# Tuning a minibinder against an MmcQ/YjbR family protein

The starting design was a 93-residue minibinder that lay against its target, an MmcQ/YjbR family DNA-binding protein, mainly through its second strand and first helix.

Target sequence: MFRDDDPHLAIVRRHALALPDAQEKVSHGRPAFYTTKVFAYFGGSVRLGPGDFEQHDAAVMVLPDAADEPALRQDPRFWSPAYLGPSGWLGIDLVDLDETELGELLDASYRRTASARLIRRLDASDA

Starting design: NNNSEDNEPITLTVIVYFLDKDGEILIVEQWIEVKKGASLEEVKEEIRKEMEDVKDWEDDFGIKEIVRVTVKISDEKGKEIGSYDLPPEDFRQ

Here is the predicted structure of the unmutated complex.
Amino acid sequence: MFRDDDPHLAIVRRHALALPDAQEKVSHGRPAFYTTKVFAYFGGSVRLGPGDFEQHDAAVMVLPDAADEPALRQDPRFWSPAYLGPSGWLGIDLVDLDETELGELLDASYRRTASARLIRRLDASDA
Amino acid sequence: NNNSEDNEPITLTVIVYFLDKDGEILIVEQWIEVKKGASLEEVKEEIRKEMEDVKDWEDDFGIKEIVRVTVKISDEKGKEIGSYDLPPEDFRQ
């Protein structure tokens, strides 16, 4: 599952909690980052069969920008999460993931899930 | 008295469509095991067991209700050969 002192989790927290009003909770035994809806999970799994899961404990699951989804699905670093894959969610392991790319993935997922008001606040702070 | 050739379970893919509080649809995929020849009620019961695992999704995404449940049927190689819908009210609390 996860350790609260995991250095990969610390990196994800730094990027995710910098987004407007972002909070953290535990959901499905894993850290989840949300405003009104969850926009990222730390860790995830791939379903190999009924009751059979490949665990990815040092990973992030996100909902990518819809325009990027076809290219990301062809990228071998991304995998289809159990349960949420059909809604367009993707997982990626954090080992050797560039922090700029992590931040971009979290930003895109936030923009897919957060209220219009929060997105306007994010856009104002980016200007 | 059955021979042993039909004691292997089959896997069904179940797609649950949730309506959230913003009017958007969240799709959640489940995989269930049932015996060959399982009744509709046996299929529904296995779906309900898997629904216990999806209740946290309701909180994570602000789910209001289940609006569609689709069961997909696959052949031995995993290729989809058919599907049918179940009444979503059979899975609401």

All structures and binding outcomes here were predicted by computer, not measured. Target residues are labelled as such; all others belong to the binder.

On the second strand, E29 paired backbone to backbone with target Y83, and W31 lay along target R47 to P50. On the helix, W57 touched target H28, Y83 and L84, while F61 met target Y41, L84 and W89. D60 formed several hydrogen bonds and a salt bridge to target K25, and D20 and D22 both paired with target K37.

Each step altered the parent sequence, meaning the best design up to that point.

## Step 1: V28L

When V28L was introduced, the predicted verdict for binding was impairment. Both valine and leucine rested against target Y83 from the second strand, so the contacts did not explain the loss.

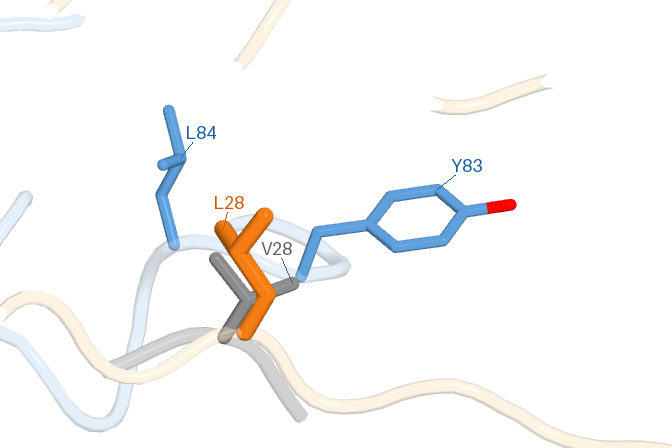
V28L beside target Y83 and L84, with the old side chain gray, the new one orange and target residues blue. These views use one predicted model apiece and draw its polar contacts as dashes; some don't hold up in repeat predictions, and the text doesn't count them.

## Step 2: W57F

Mutant W57F showed enhanced binding in the prediction. The smaller ring kept its contacts with target Y83 and L84 but left target H28, which also lost packing from D56 and gained a hydrogen bond from the D53 backbone. Phenylalanine may have fitted this hydrophobic patch more comfortably. W57F entered the parent sequence.

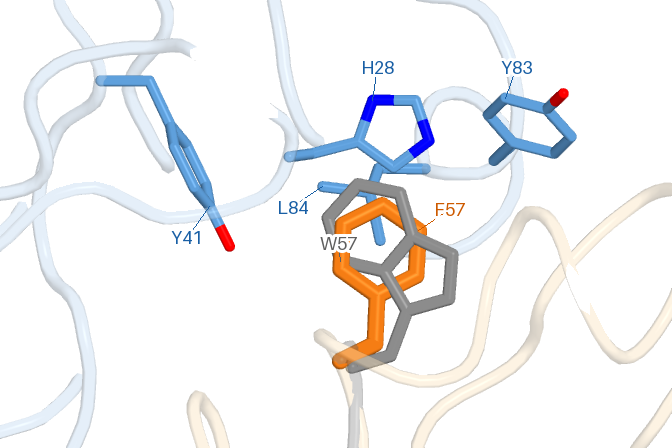
W57F among target H28, Y41, Y83 and L84.

## Step 3: T11V, E29M, D56E

T11V, E29M and D56E together seemed to leave predicted affinity intact. V11 still touched target P50, and M29 kept the bond to target Y83, which used only backbone atoms. The longer E56 added packing against target S27 and H28, but without a net gain the parent sequence stood.

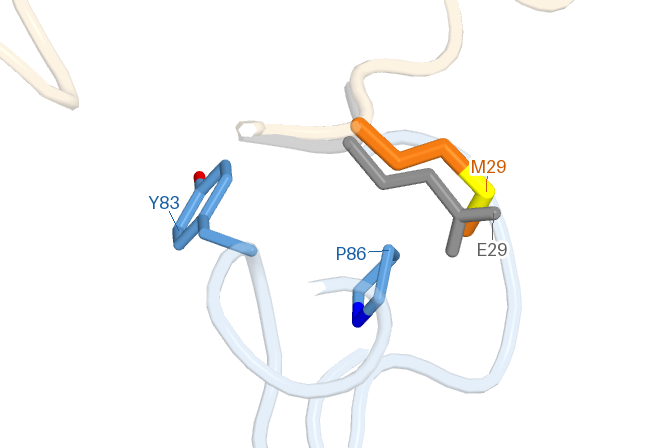
E29M beside target Y83 and P86.

## Step 4: D20N, F57S

With D20N and F57S, the computed verdict was severe impairment. Neutral N20 lost the salt bridge to target K37, although E24 formed one instead. S57 hydrogen-bonded to target H28 but gave up the ring's packing on target Y83 and L84. Either loss could have contributed.

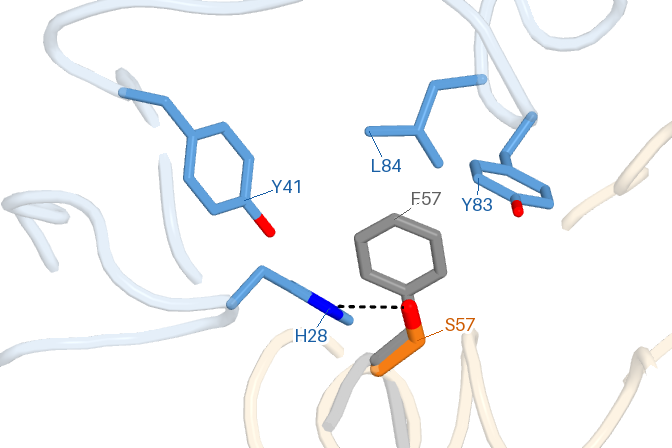
F57S among target H28, Y41, Y83 and L84.

## Step 5: D20Y, E50D

The mutant carrying D20Y and E50D had greatly diminished predicted binding. Target K37 lost its salt bridges to both positions 20 and 22. On the helix, E50 had paired with target R47 and hydrogen-bonded to target Y83, and the shorter aspartate reached neither. The two effects could not be separated.

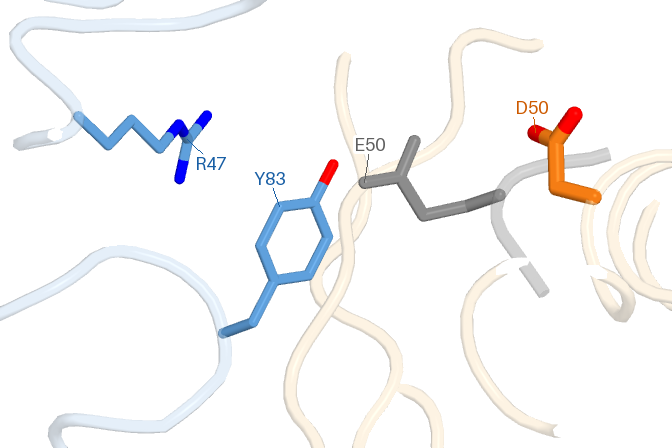
E50D with target R47 and Y83.

## Step 6: E33V, D53Y, F57N

E33V, D53Y and F57N seemed to cut predicted affinity sharply. The binder could not be placed reliably, so its new contacts were unknown. As in step 4, a small polar residue had replaced F57, making the missing ring a plausible but unproven cause.

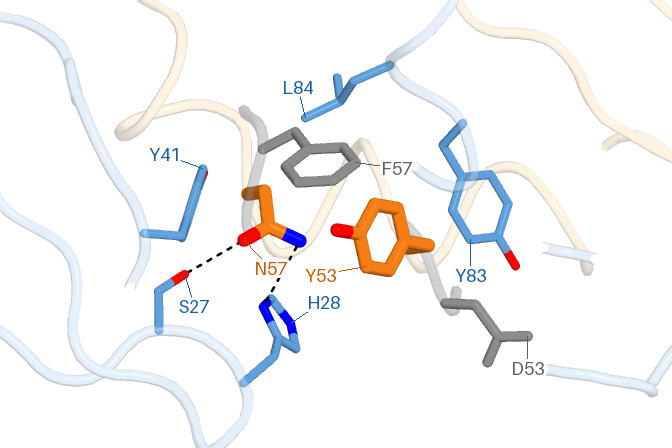
F57N and D53Y with target S27, H28, Y41, Y83 and L84.

## Step 7: D53Y

When D53Y was introduced alone, the prediction was essentially no change. Tyrosine kept the backbone hydrogen bond to target H28 and added packing on target H28 and Y83, to no clear benefit. It was not retained, but its tolerance suggested that it had not caused the drop in step 6 by itself.

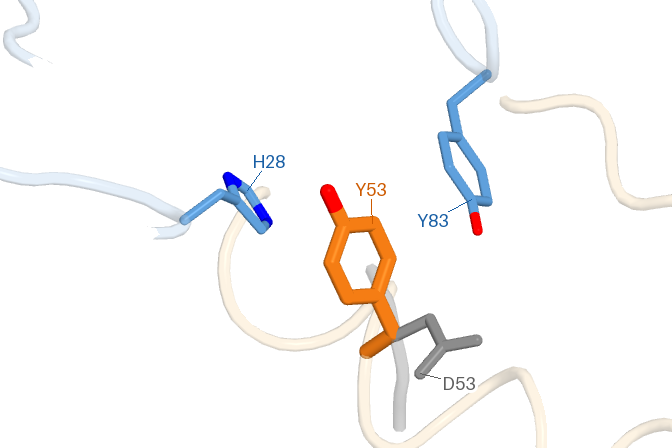
D53Y beside target H28 and Y83.

## Step 8: D53K, D56E

In the mutant with D53K and D56E, modelled binding was enhanced. K53 only grazed target H28, whereas E56 lay against target S27 and H28 and gained a hydrogen bond to the latter. F57 also reached that histidine. Both substitutions were carried forward, and neither could take sole credit, particularly as D56E had brought no gain in other company in step 3.

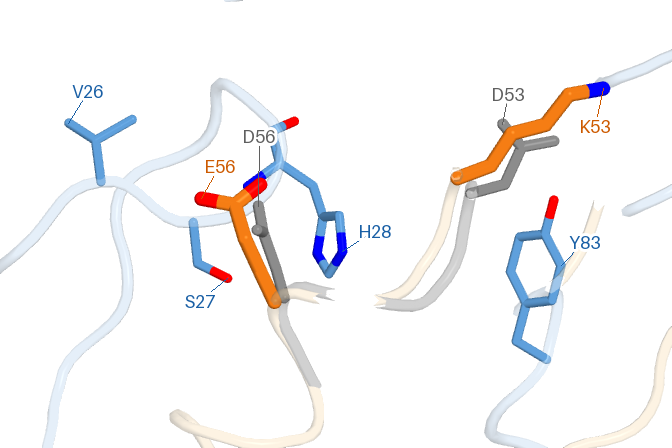
D56E and D53K with target V26, S27, H28 and Y83.

## Step 9: E29F, E50R, F61L

E29F, E50R and F61L appeared to weaken computed affinity greatly, and the binder shifted. F29 lost the backbone pairing with target Y83. R50 lost the salt bridge to target R47, whose charge it now shared. L61 kept target W89 but released target Y41 and L84, so both strand and helix were disturbed.

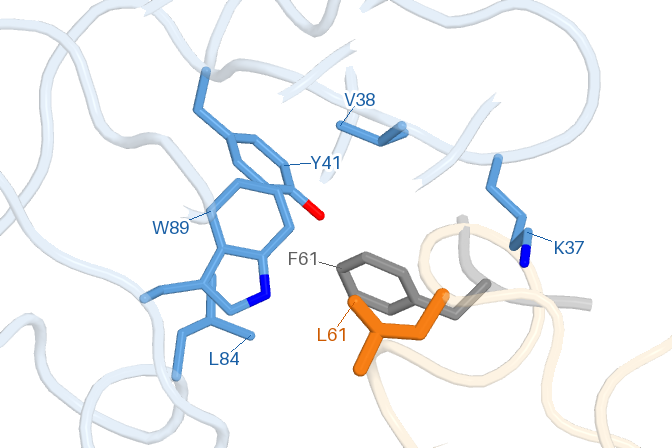
F61L among target K37, V38, Y41, L84 and W89.

## Step 10: E24K, E58K, Y84F

With E24K, E58K and Y84F, the predicted verdict was no real change. None of these positions held a lasting target contact before or after, which probably explained why even two charge reversals were tolerated.

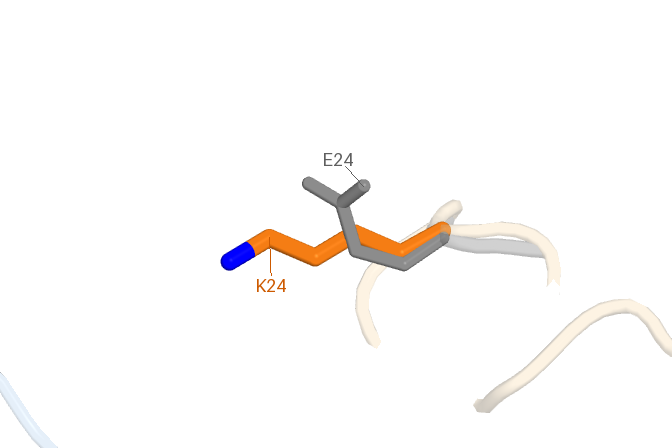
E24K, with no target residue near enough to draw.

## Step 11: E58K, Y84F

The mutant with only E58K and Y84F preserved predicted binding. Both positions, on the helix and fourth strand respectively, again stayed out of the interface, and the parent sequence was unchanged.

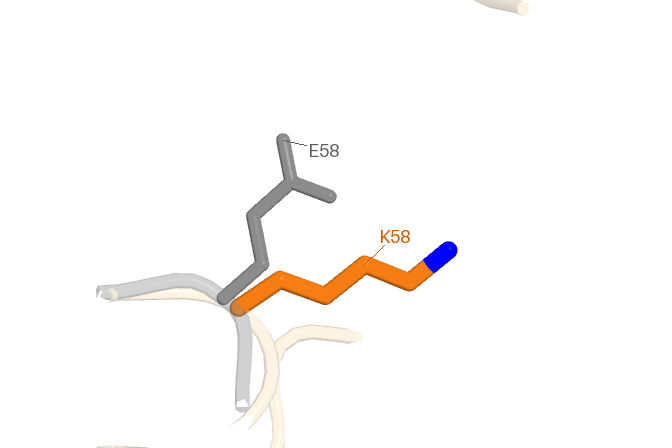
E58K, with no target residue close enough to show.

## Step 12: E29Y, W31G, D59Y

E29Y, W31G and D59Y seemed to diminish modelled affinity. Glycine removed the broad ring that had covered target R47 and G49. The backbone pairing with target Y83 moved from position 29 to V28, suggesting that the strand had slipped. Position 59 had little contact in either form.

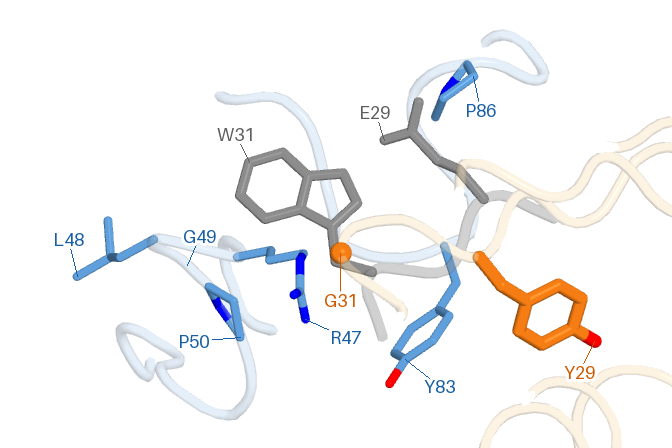
W31G and E29Y with target R47 to P50, Y83 and P86.

## Step 13: T11V, K21F, K53N

When T11V, K21F and K53N were introduced, computed binding stayed about level. V11 touched target P50 as threonine had, F21 found no partner from its loop, and N53 made a backbone hydrogen bond to target H28. None was kept.

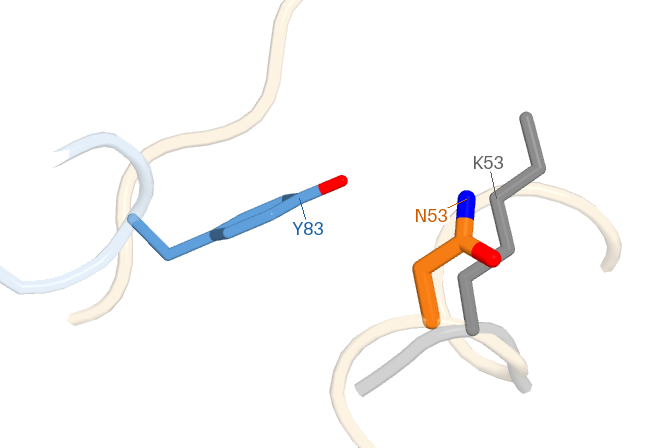
K53N near target Y83.

## Step 14: I15L, Q30I, K36R

The mutant combining I15L, Q30I and K36R had enhanced predicted binding. Polar Q30 had only brushed target R47, whereas I30 settled against target Y83. L15 edged toward target P86, which I27 now also contacted, and the K53 backbone bonded to target H28. R36 stayed outside the interface.

E50 lost its salt bridge and hydrogen bond, so added hydrophobic packing may have outweighed those polar contacts. All three substitutions joined the parent sequence, their separate contributions unresolved.

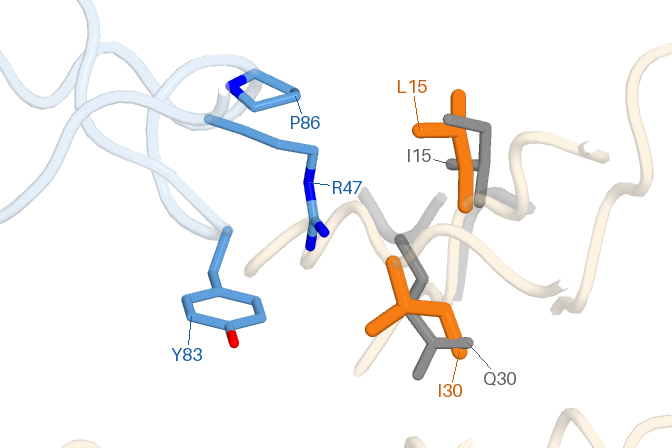
Q30I and I15L with target R47, Y83 and P86.

## Step 15: D22E, E56Q, F61Y

D22E, E56Q and F61Y appeared to lower predicted affinity. E22 kept the salt bridge to target K37 but not the packing, and Q56 largely withdrew from target S27 and H28. Y61 gained a hydrogen bond to target Y41 but left target L84, perhaps a poor trade in a hydrophobic site.

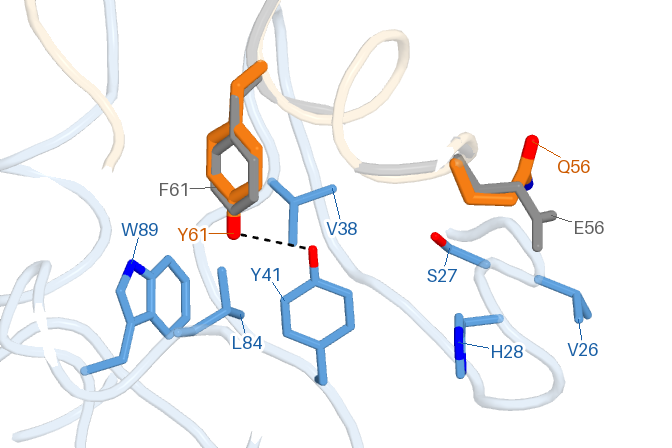
F61Y and E56Q with target S27, H28, V38, Y41, L84 and W89.

## Step 16: D22E, L26E, F57W

With D22E, L26E and F57W, the modelled verdict was severe impairment. E22 lost target K37, and E26 placed a charge where leucine had skirted target L84. W57 kept the phenylalanine's contacts and hydrogen-bonded to target Y41, but F61 lost target V38 and Y41, possibly crowded by the larger ring.

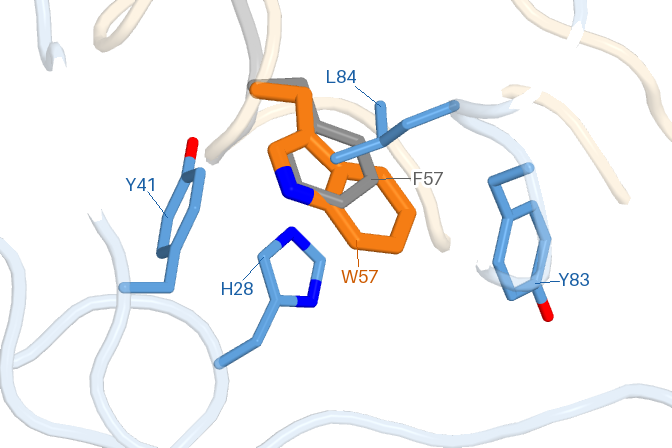
F57W among target H28, Y41, Y83 and L84.

## Step 17: E29W, K53S

In the mutant with E29W and K53S, predicted binding was diminished. Both new side chains touched target Y83, and the strand pairing survived. However, position 53 lost its bond to target H28 and E56 left target S27, which may have cost more than the new packing supplied.

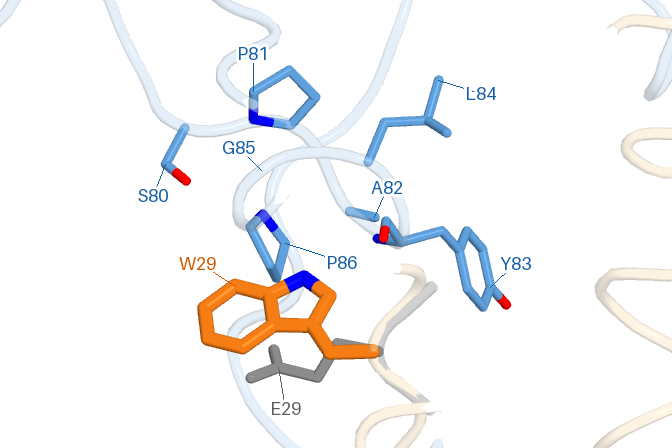
E29W beside target S80 to P86.

## Step 18: F61W

F61W seemed to reduce computed affinity. Tryptophan kept target L84 and W89 and hydrogen-bonded to the backbone of target V38, but no longer packed against target V38 or Y41. The K53 bond to target H28 also disappeared. Phenylalanine apparently matched this site better.

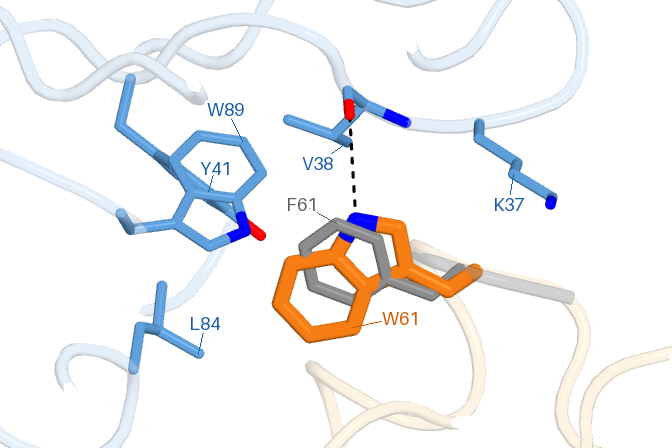
F61W among target K37, V38, Y41, L84 and W89.

## The resulting design

The best design came from step 14 and carried I15L, Q30I, K36R, D53K, D56E and W57F. Its predicted binding was far better than the starting design's, and its interface was modelled with confidence.

Final sequence: NNNSEDNEPITLTVLVYFLDKDGEILIVEIWIEVKRGASLEEVKEEIRKEMEKVKEFEDDFGIKEIVRVTVKISDEKGKEIGSYDLPPEDFRQ

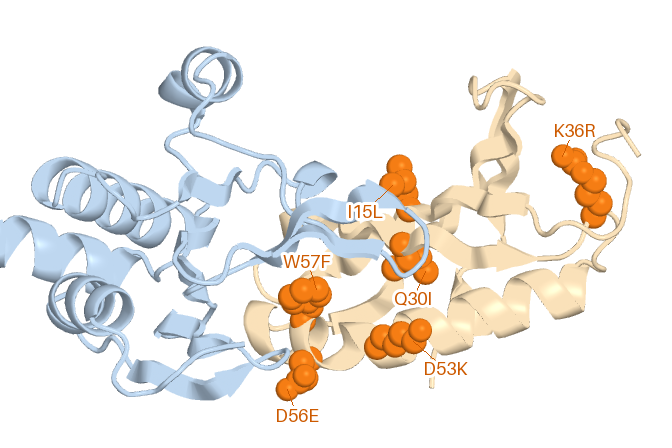
The final complex, with the target pale blue, the binder pale orange and side chains that differ from the start as orange spheres.

## What this target wants from a binder

On the helix, the predictions favored phenylalanine at both 57 and 61, together covering target V38, Y41, Y83, L84 and W89. Tryptophan did worse at each when compared alone, and smaller or more polar replacements appeared only in poorer combinations. Glutamate at 56, introduced with K53, suited target S27 and H28. D60 retained its polar network but was never varied.

On the second strand, the predictions favored backbone pairing between position 29 and target Y83, with compact V28, hydrophobic I30 and a broad ring at 31. Aspartates at 20 and 22 complemented target K37.

The predictions argued against leucine at 28 and, on evidence from combined substitutions only, against aromatic residues at 29 or removing the charge at 20. Substitutions confined to positions outside the interface made little difference, and extra contacts alone did not ensure better predicted binding.